Nanobody mutations against a Bacteroidota RES domain-containing protein

The target is a RES domain-containing protein from Bacteroidota.

Target sequence: MILYHLDKWKYKEVWPPEGSLFADGRWNKPGQWVIYASPTISLAKLEILANESNLPVKRVCMTIEIAEKVDVFEVTQKDLPANWMEKPSPGSLIDYTKQFIESGSILMQVPSAQSYREQNYLINVRHPEFQKKVRLLDVSAEPFDIRLK

Starting nanobody, numbered sequentially: QVQLQESGGGLVQAGGSLTLSCAVSGLTSSGYTMGWFRQAPGKEREFVAAITRSGFLTYYTDSVKGRFTISRDNAKNTVFLQMNSLKPEDTAVYYCAAARQVILPAQIRPEQYDYWGQGTQVTVSS

This is the structural model for those sequences.
Amino acid sequence: MILYHLDKWKYKEVWPPEGSLFADGRWNKPGQWVIYASPTISLAKLEILANESNLPVKRVCMTIEIAEKVDVFEVTQKDLPANWMEKPSPGSLIDYTKQFIESGSILMQVPSAQSYREQNYLINVRHPEFQKKVRLLDVSAEPFDIRLK
Amino acid sequence: QVQLQESGGGLVQAGGSLTLSCAVSGLTSSGYTMGWFRQAPGKEREFVAAITRSGFLTYYTDSVKGRFTISRDNAKNTVFLQMNSLKPEDTAVYYCAAARQVILPAQIRPEQYDYWGQGTQVTVSS
Repeated sequence: MILYHLDKWKYKEVWPPEGSLFADGRWNKPGQWVIYASPTISLAKLEILANESNLPVKRVCMTIEIAEKVDVFEVTQKDLPANWMEKPSPGSLIDYTKQFIESGSILMQVPSAQSYREQNYLINVRHPEFQKKVRLLDVSAEPFDIRLK
Repeated sequence: QVQLQESGGGLVQAGGSLTLSCAVSGLTSSGYTMGWFRQAPGKEREFVAAITRSGFLTYYTDSVKGRFTISRDNAKNTVFLQMNSLKPEDTAVYYCAAARQVILPAQIRPEQYDYWGQGTQVTVSS
């Protein structure tokens, strides 16, 4: 399976991405080492656009390969509180990430707040098989067209 | 089957230039990070340069930075090493190598590359 992670240009040589160690996200508290990734570059770009007030400049795309036989911890909209898409998101979403890490799964599949019929993924960097099952295939420039603002 | 074939080695005077080529077969276009390594007699094989599958990132060992340029032509399935301002210390057998993943400079080791060429000799005379 191929996933895409967008990051700031200054982190183009930082693998695995470290952002979740220092900042909270919808699904993580600081110190939970996860990579946010999307199944398409377009969805990854949509996630960036939703969280940035200005047109993103100087972004890189990390193309990630996941091994074929990995356990996926699935979170569906039925599992979630009605306000799960709000900013700030409910603190209870962090509990799903705790369960995911404790489950021994390498991937968590979550609904996209930006595209409700699609899913995003969290990758557990501290999983014992991370080095074996998660590969960085490429790092490339990912421009955003000026019309996206 | 992946095969790597180096060419362009030879004898050159100090200050001169050479271009090494690595013809790649058995790969679909740009599926691999490509690298150059070198081995002088009595020394371990050492990293020289690498280029990501997209060509976006390139890496060089400090002793060649500014003198050597790695490039790739994915349409020709070929990787190049342009070597300028050659020094006697650059004398070695040069190997082309391929890896399925990006290997960032802090951890570049020969064991992380899956496929290797047979090598081409570069001799720099003073």

All structures and binding effects here are computed predictions, presumably sensible but not measured.

The first step puts glycine in place of the nanobody's Arg53, arginine in place of Tyr59, aspartate in place of Arg100 and lysine in place of Leu104. On the target, Arg53 rests against Asp138, Tyr59 grazes Glu13, Arg100 forms a salt bridge with Glu65, and Leu104 lies against Glu13 and Trp15. Predicted affinity falls sharply, and no reliable complex emerges. Reversing the charge facing Glu65 is a plausible cause, though the mutations cannot be separated. The starting design remains the template, the best design so far.

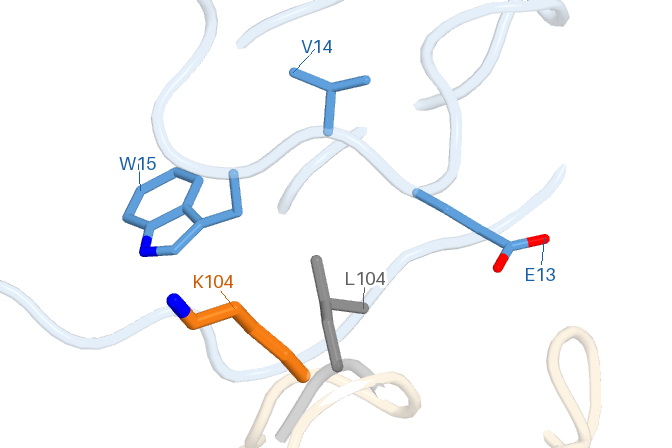
Lysine (orange) in place of Leu104 (gray), overlaid on the earlier pose, with target Glu13, Val14 and Trp15 (blue). Here and below, any dashes link polar atoms that lie close in one sampled model; some don't hold up in repeat predictions, and the text doesn't count them.

Next comes proline in place of Ala106, a CDR3 residue with no stable target contact. The variant is predicted to bind better and becomes the template. Proline makes no contact either, but its ring restricts the backbone and may steady the loop.

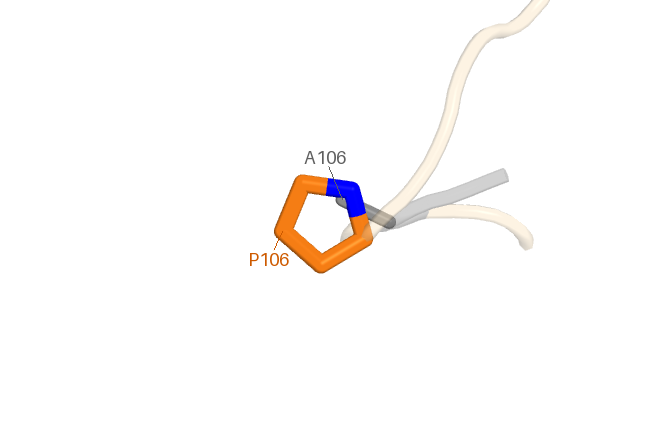
Proline in place of Ala106, with no target residue nearby.

Aspartate then goes in place of Gly31, in CDR1 and off the interface. Predicted affinity rises, and the mutation is kept. Aspartate also stays clear of the target, so contacts do not explain the gain.

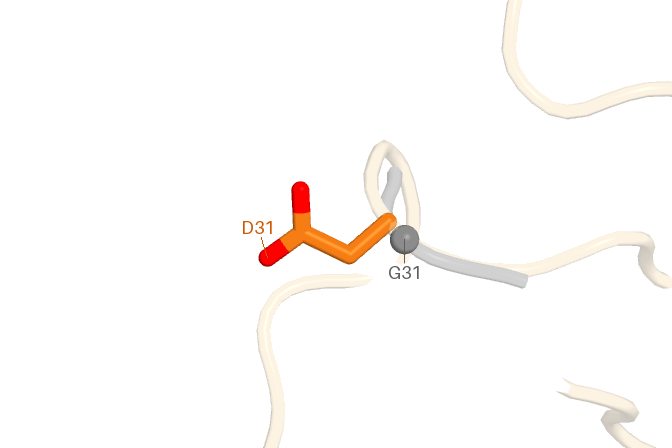
Aspartate in place of Gly31, with no target residue in range.

The following step puts serine in place of Thr33 in CDR1 and isoleucine in place of Thr58 in CDR2. Neither threonine consistently touches the target. The pair is predicted to be beneficial and joins the template. Ser33 brushes target Leu137, Ile58 makes no contact, and the neighbouring Tyr59 now leans on and hydrogen-bonds to target Glu13. Either mutation might help CDR2 settle into position.

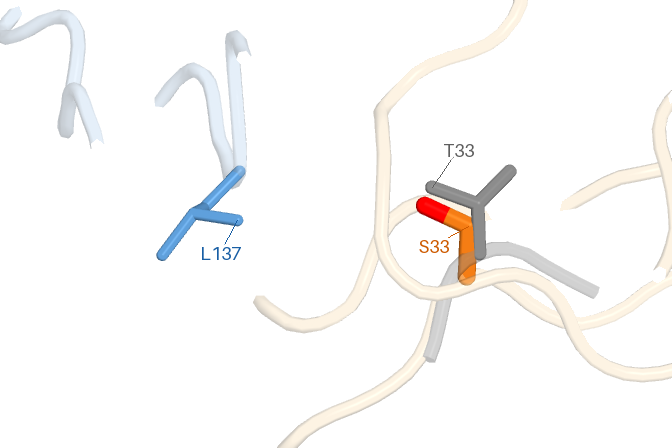
Serine in place of Thr33, beside target Leu137.

Tyrosine is tried in place of both Phe56 and Arg100, the partner of target Glu65. Phe56, in CDR2, nestles among the target's Trp9, Lys12, Val60, Val139, Ser140 and Ala141. This variant is predicted to bind much worse and is dropped. Tyr56 retains only Ser140 and Ala141, while Tyr100 hydrogen-bonds to Glu65 and touches Leu137. The binder's Val102 gains contact with target Val139, but Leu57 loses its contact with target Glu13 and Tyr59 its hydrogen bond there. A hydroxyl may fit poorly in the largely nonpolar pocket, and the lost salt bridge may add to the cost.

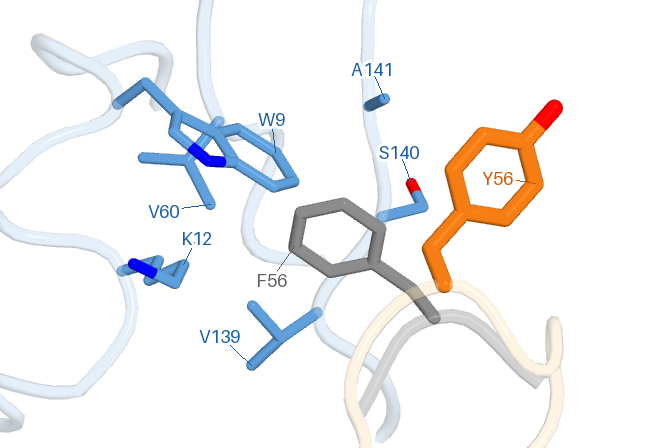
Tyrosine in place of Phe56, with target Trp9, Lys12, Val60 and Val139 to Ala141.

Another step puts tyrosine in place of Arg53 and aspartate in place of Ser54. Arg53 lies along target Leu137 and Asp138, while Ser54 hydrogen-bonds to Asp138 and the backbone of Val139. Predicted affinity falls steeply, with no dependable pose, and the template stands. Asp54 would probably repel Asp138, and the pair also removes the positive charge next door.

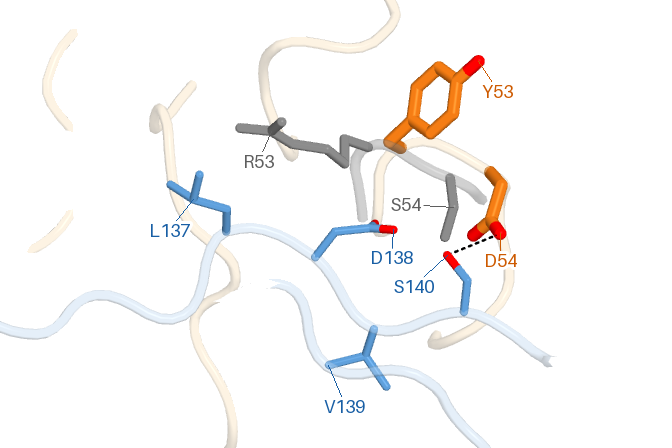
Tyrosine in place of Arg53 and aspartate in place of Ser54, with target Leu137 to Ser140.

Methionine in place of Tyr59 is combined with leucine in place of Arg100, changing the partners of target Glu13 and Glu65. The combination is predicted to be strongly deleterious and is discarded. Met59 has no lasting contact, and Leu100 only skims target Arg135 and Leu137. These greasy side chains seem ill-suited to acidic partners, though their shares of the loss are unknown.

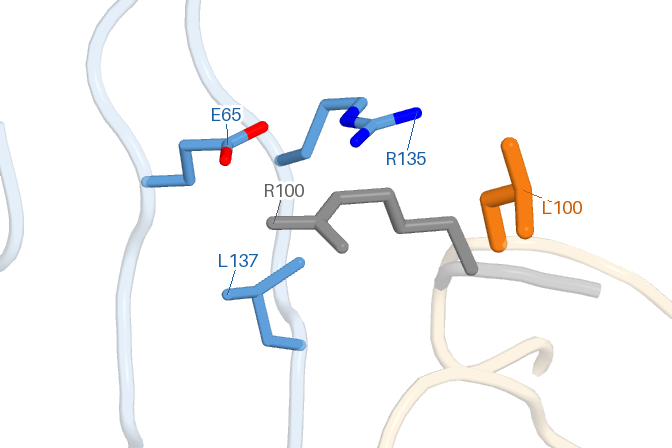
Leucine in place of Arg100, with target Glu65, Arg135 and Leu137.

Leucine goes in place of Phe56, in the pocket by target Trp9. The change is predicted to be roughly neutral, so phenylalanine stays. Leu56 touches target Trp9, Val139 and Ser140 but no longer Lys12, Val60 or Ala141, and the binder's Ser54 now meets Ser140. Nonpolar character apparently matters more here than an aromatic ring.

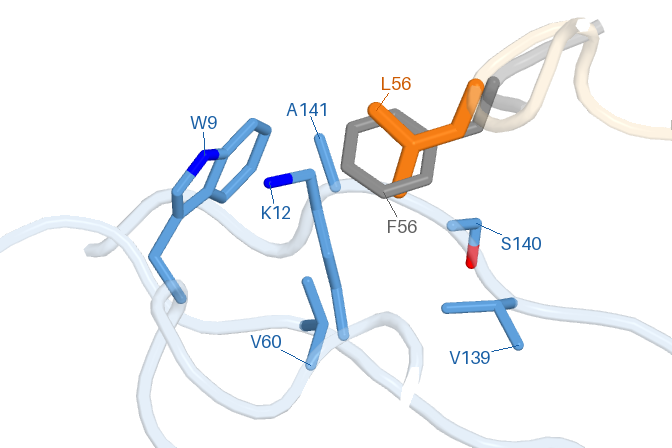
Leucine in place of Phe56, with target Trp9, Lys12, Val60 and Val139 to Ala141.

The next variant has asparagine in place of Ser33, tyrosine in place of Phe56, isoleucine in place of Leu57 and aspartate in place of Leu104. On the target, Ser33 grazes Leu137, Phe56 fills its pocket, Leu57 touches Lys12, Glu13 and Val139, and Leu104 rests on Glu13. It is predicted to bind far worse, yields no trustworthy pose and is set aside. The Tyr56 hydroxyl and an acid facing Glu13 are both suspects.

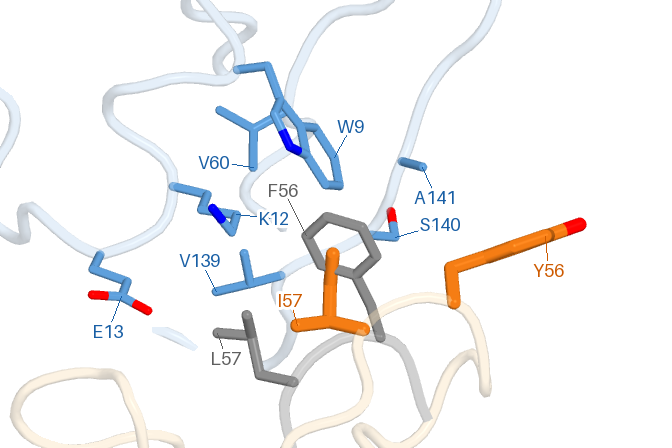
Tyrosine in place of Phe56 and isoleucine in place of Leu57, with target residues including Trp9, Lys12, Glu13 and Val139.

Asparagine alone is tried in place of Ser54, which bonds to target Asp138 and Val139. Predicted affinity falls, and serine stays. Asn54 still hydrogen-bonds to Asp138, but its own backbone bond to that residue and the bond to Val139 are gone. Serine's small size probably lets the loop approach closely enough to make them.

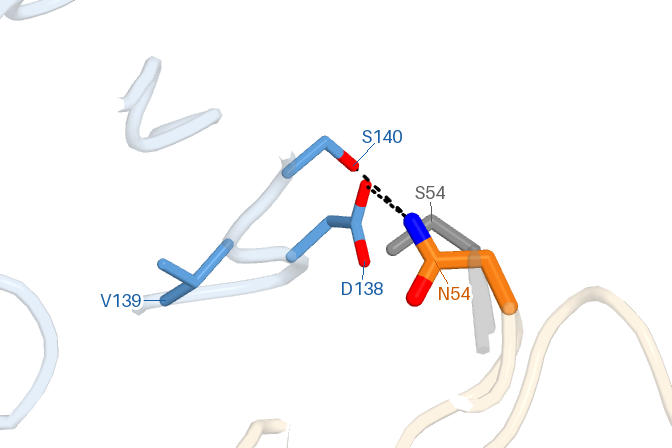
Asparagine in place of Ser54, with target Asp138, Val139 and Ser140.

Tyrosine in place of that same Ser54 is then paired with tryptophan in place of Gln101, which lightly touches target Leu136 and Leu137. The pair is predicted to be highly deleterious and is not kept. Tyr54 loses the hydrogen bonds, merely brushing target Asp138 and Ser140, while Trp101 lies against target Arg135. Bulk at position 54 is a likely cause, given the asparagine result.

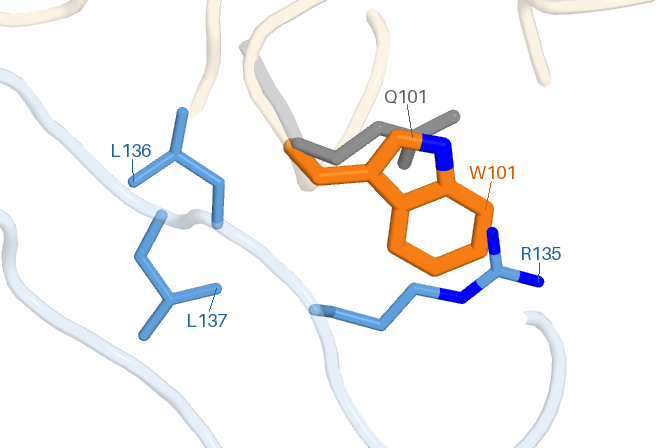
Tryptophan in place of Gln101, with target Arg135, Leu136 and Leu137.

Asparagine goes in place of Thr52, which just reaches target Asp138 and Val139, and proline in place of Ile103, which has no stable contact. This design is predicted to bind better and becomes the template. Asn52 hydrogen-bonds to Asp138 and the Val139 backbone, and the Arg53 backbone also bonds to Asp138. Arg100 and Val102 now touch target Leu137, though Leu57 leaves Glu13. The richer hydrogen bonding may explain the gain, but Pro103, itself out of contact, could help by stiffening CDR3.

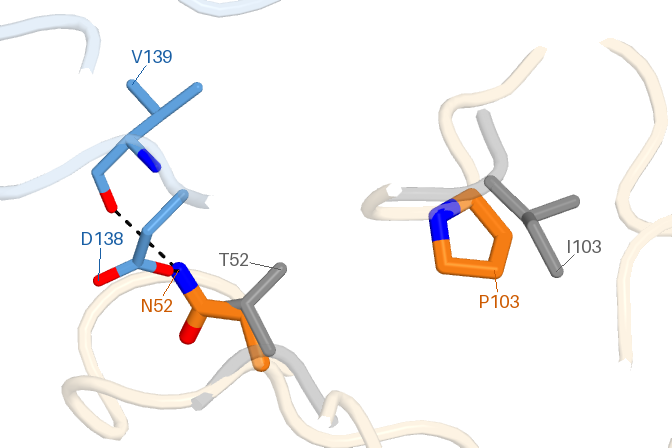
Asparagine in place of Thr52 and proline in place of Ile103, with target Asp138 and Val139.

A further step puts serine in place of Arg53, arginine in place of Ser54, tyrosine in place of Phe56 and lysine in place of Arg100. The original residues hold the target around Asp138, the Trp9 pocket and Glu65. Predicted affinity falls a long way, no convincing pose is found, and the template is unchanged. Crowding at 54 and the hydroxyl at 56 could each contribute, so little can be concluded about Lys100.

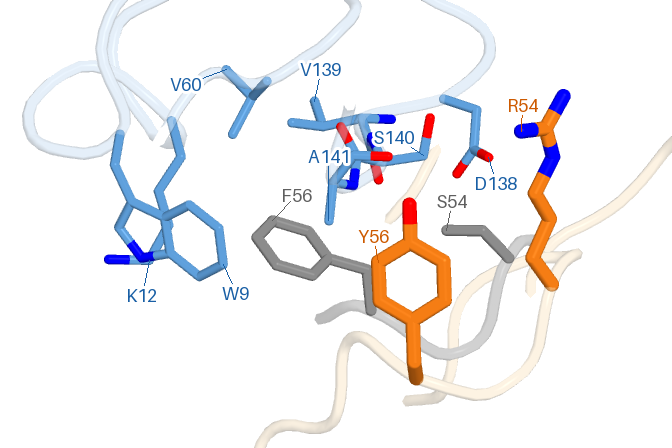
Arginine in place of Ser54 and tyrosine in place of Phe56, overlaid on the earlier pose, with target residues including Trp9, Asp138 and Val139.

Phenylalanine is tried in place of Met34, a CDR1 residue that does not engage the target. Predicted affinity is about the same, and methionine stays. Phe34 makes no contact either, consistent with a position that usually faces the nanobody's core.

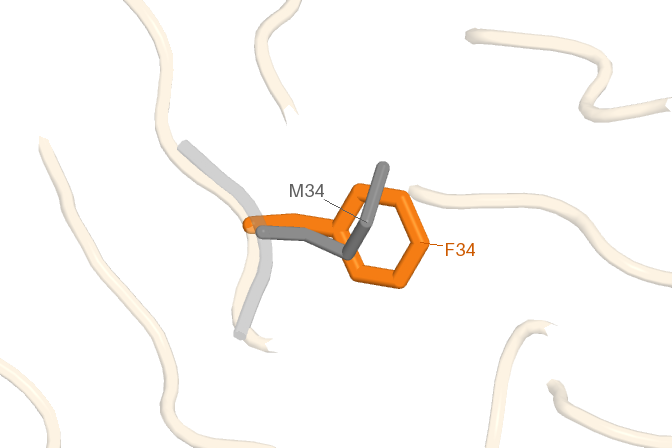
Phenylalanine in place of Met34, with no target residue nearby.

Next, glutamate goes in place of Asp31, phenylalanine in place of Tyr32, glutamate in place of Gly55 and lysine in place of Gln112, all positions without stable target contacts. The set is predicted to be beneficial and is carried forward. The new residues also stay off the target, but Arg100 no longer sits close to target Arg135. Reduced repulsion may help, though no single mutation can be credited.

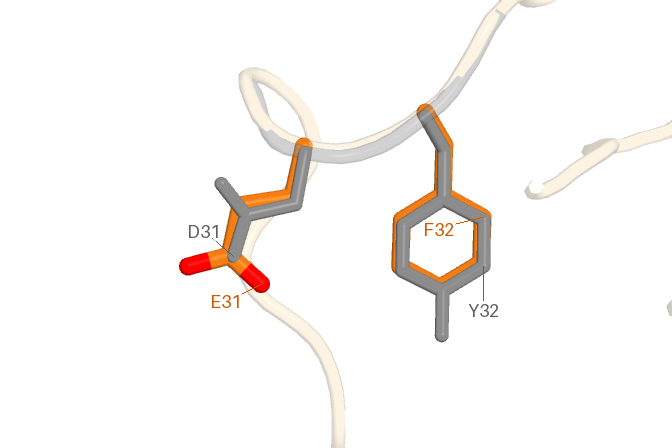
Glutamate in place of Asp31 and phenylalanine in place of Tyr32, with no target residue in range.

Alanine in place of Ser33 is combined with asparagine in place of Arg53. Ser33 brushes target Leu137, while Arg53 lies on Leu137 and Asp138 and bonds to the latter through its backbone. The variant is predicted to bind much worse and is dropped. Ala33 loses contact. Asn53 keeps the Asp138 contacts and hydrogen-bonds to the Leu137 backbone, but Arg100 loses both its Glu65 salt bridge and its Leu137 contact. That indirect loss, perhaps with the missing charge near Asp138, may outweigh the new bond.

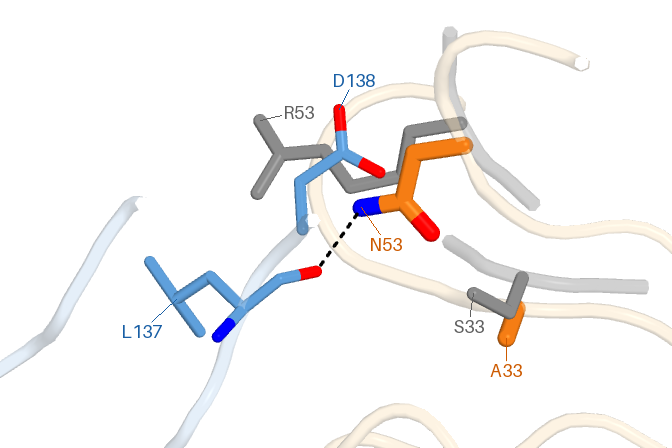
Alanine in place of Ser33 and asparagine in place of Arg53, with target Leu137 and Asp138.

The best design is this last template, with Glu31, Phe32, Ser33, Asn52, Glu55, Ile58, Pro103, Pro106 and Lys112. It has a confidently modelled interface and is predicted to bind far better than the starting nanobody.

Final sequence: QVQLQESGGGLVQAGGSLTLSCAVSGLTSSEFSMGWFRQAPGKEREFVAAINRSEFLIYYTDSVKGRFTISRDNAKNTVFLQMNSLKPEDTAVYYCAAARQVPLPPQIRPEKYDYWGQGTQVTVSS

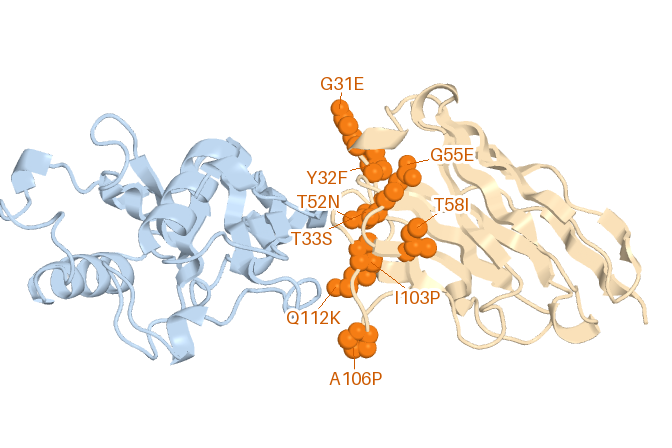
The final complex, with the target pale blue, the nanobody pale orange and side chains that differ from the start as orange spheres.

The predictions favor a binder that grips the target strand from Leu136 to Ser140. In CDR2, that means asparagine at 52, arginine at 53 and a small serine at 54, all hydrogen-bonding around target Asp138. Position 56 suits a nonpolar side chain, phenylalanine or leucine, in the Trp9 pocket, with Leu57 alongside and Tyr59 bonding to target Glu13. In CDR3, Arg100 pairs with target Glu65, Val102 bonds backbone to backbone with target Leu136, and Leu104 and Pro105 rest on Glu13. Prolines at 103 and 106 may support that loop.

The predictions argue against enlarging Ser54. They also disfavor tyrosine at 56, replacing Arg53 or Arg100, and acids facing the target's acidic residues, although those changes appear only in combinations. Every predicted gain comes from positions that previously made little or no contact, with the main anchors left intact.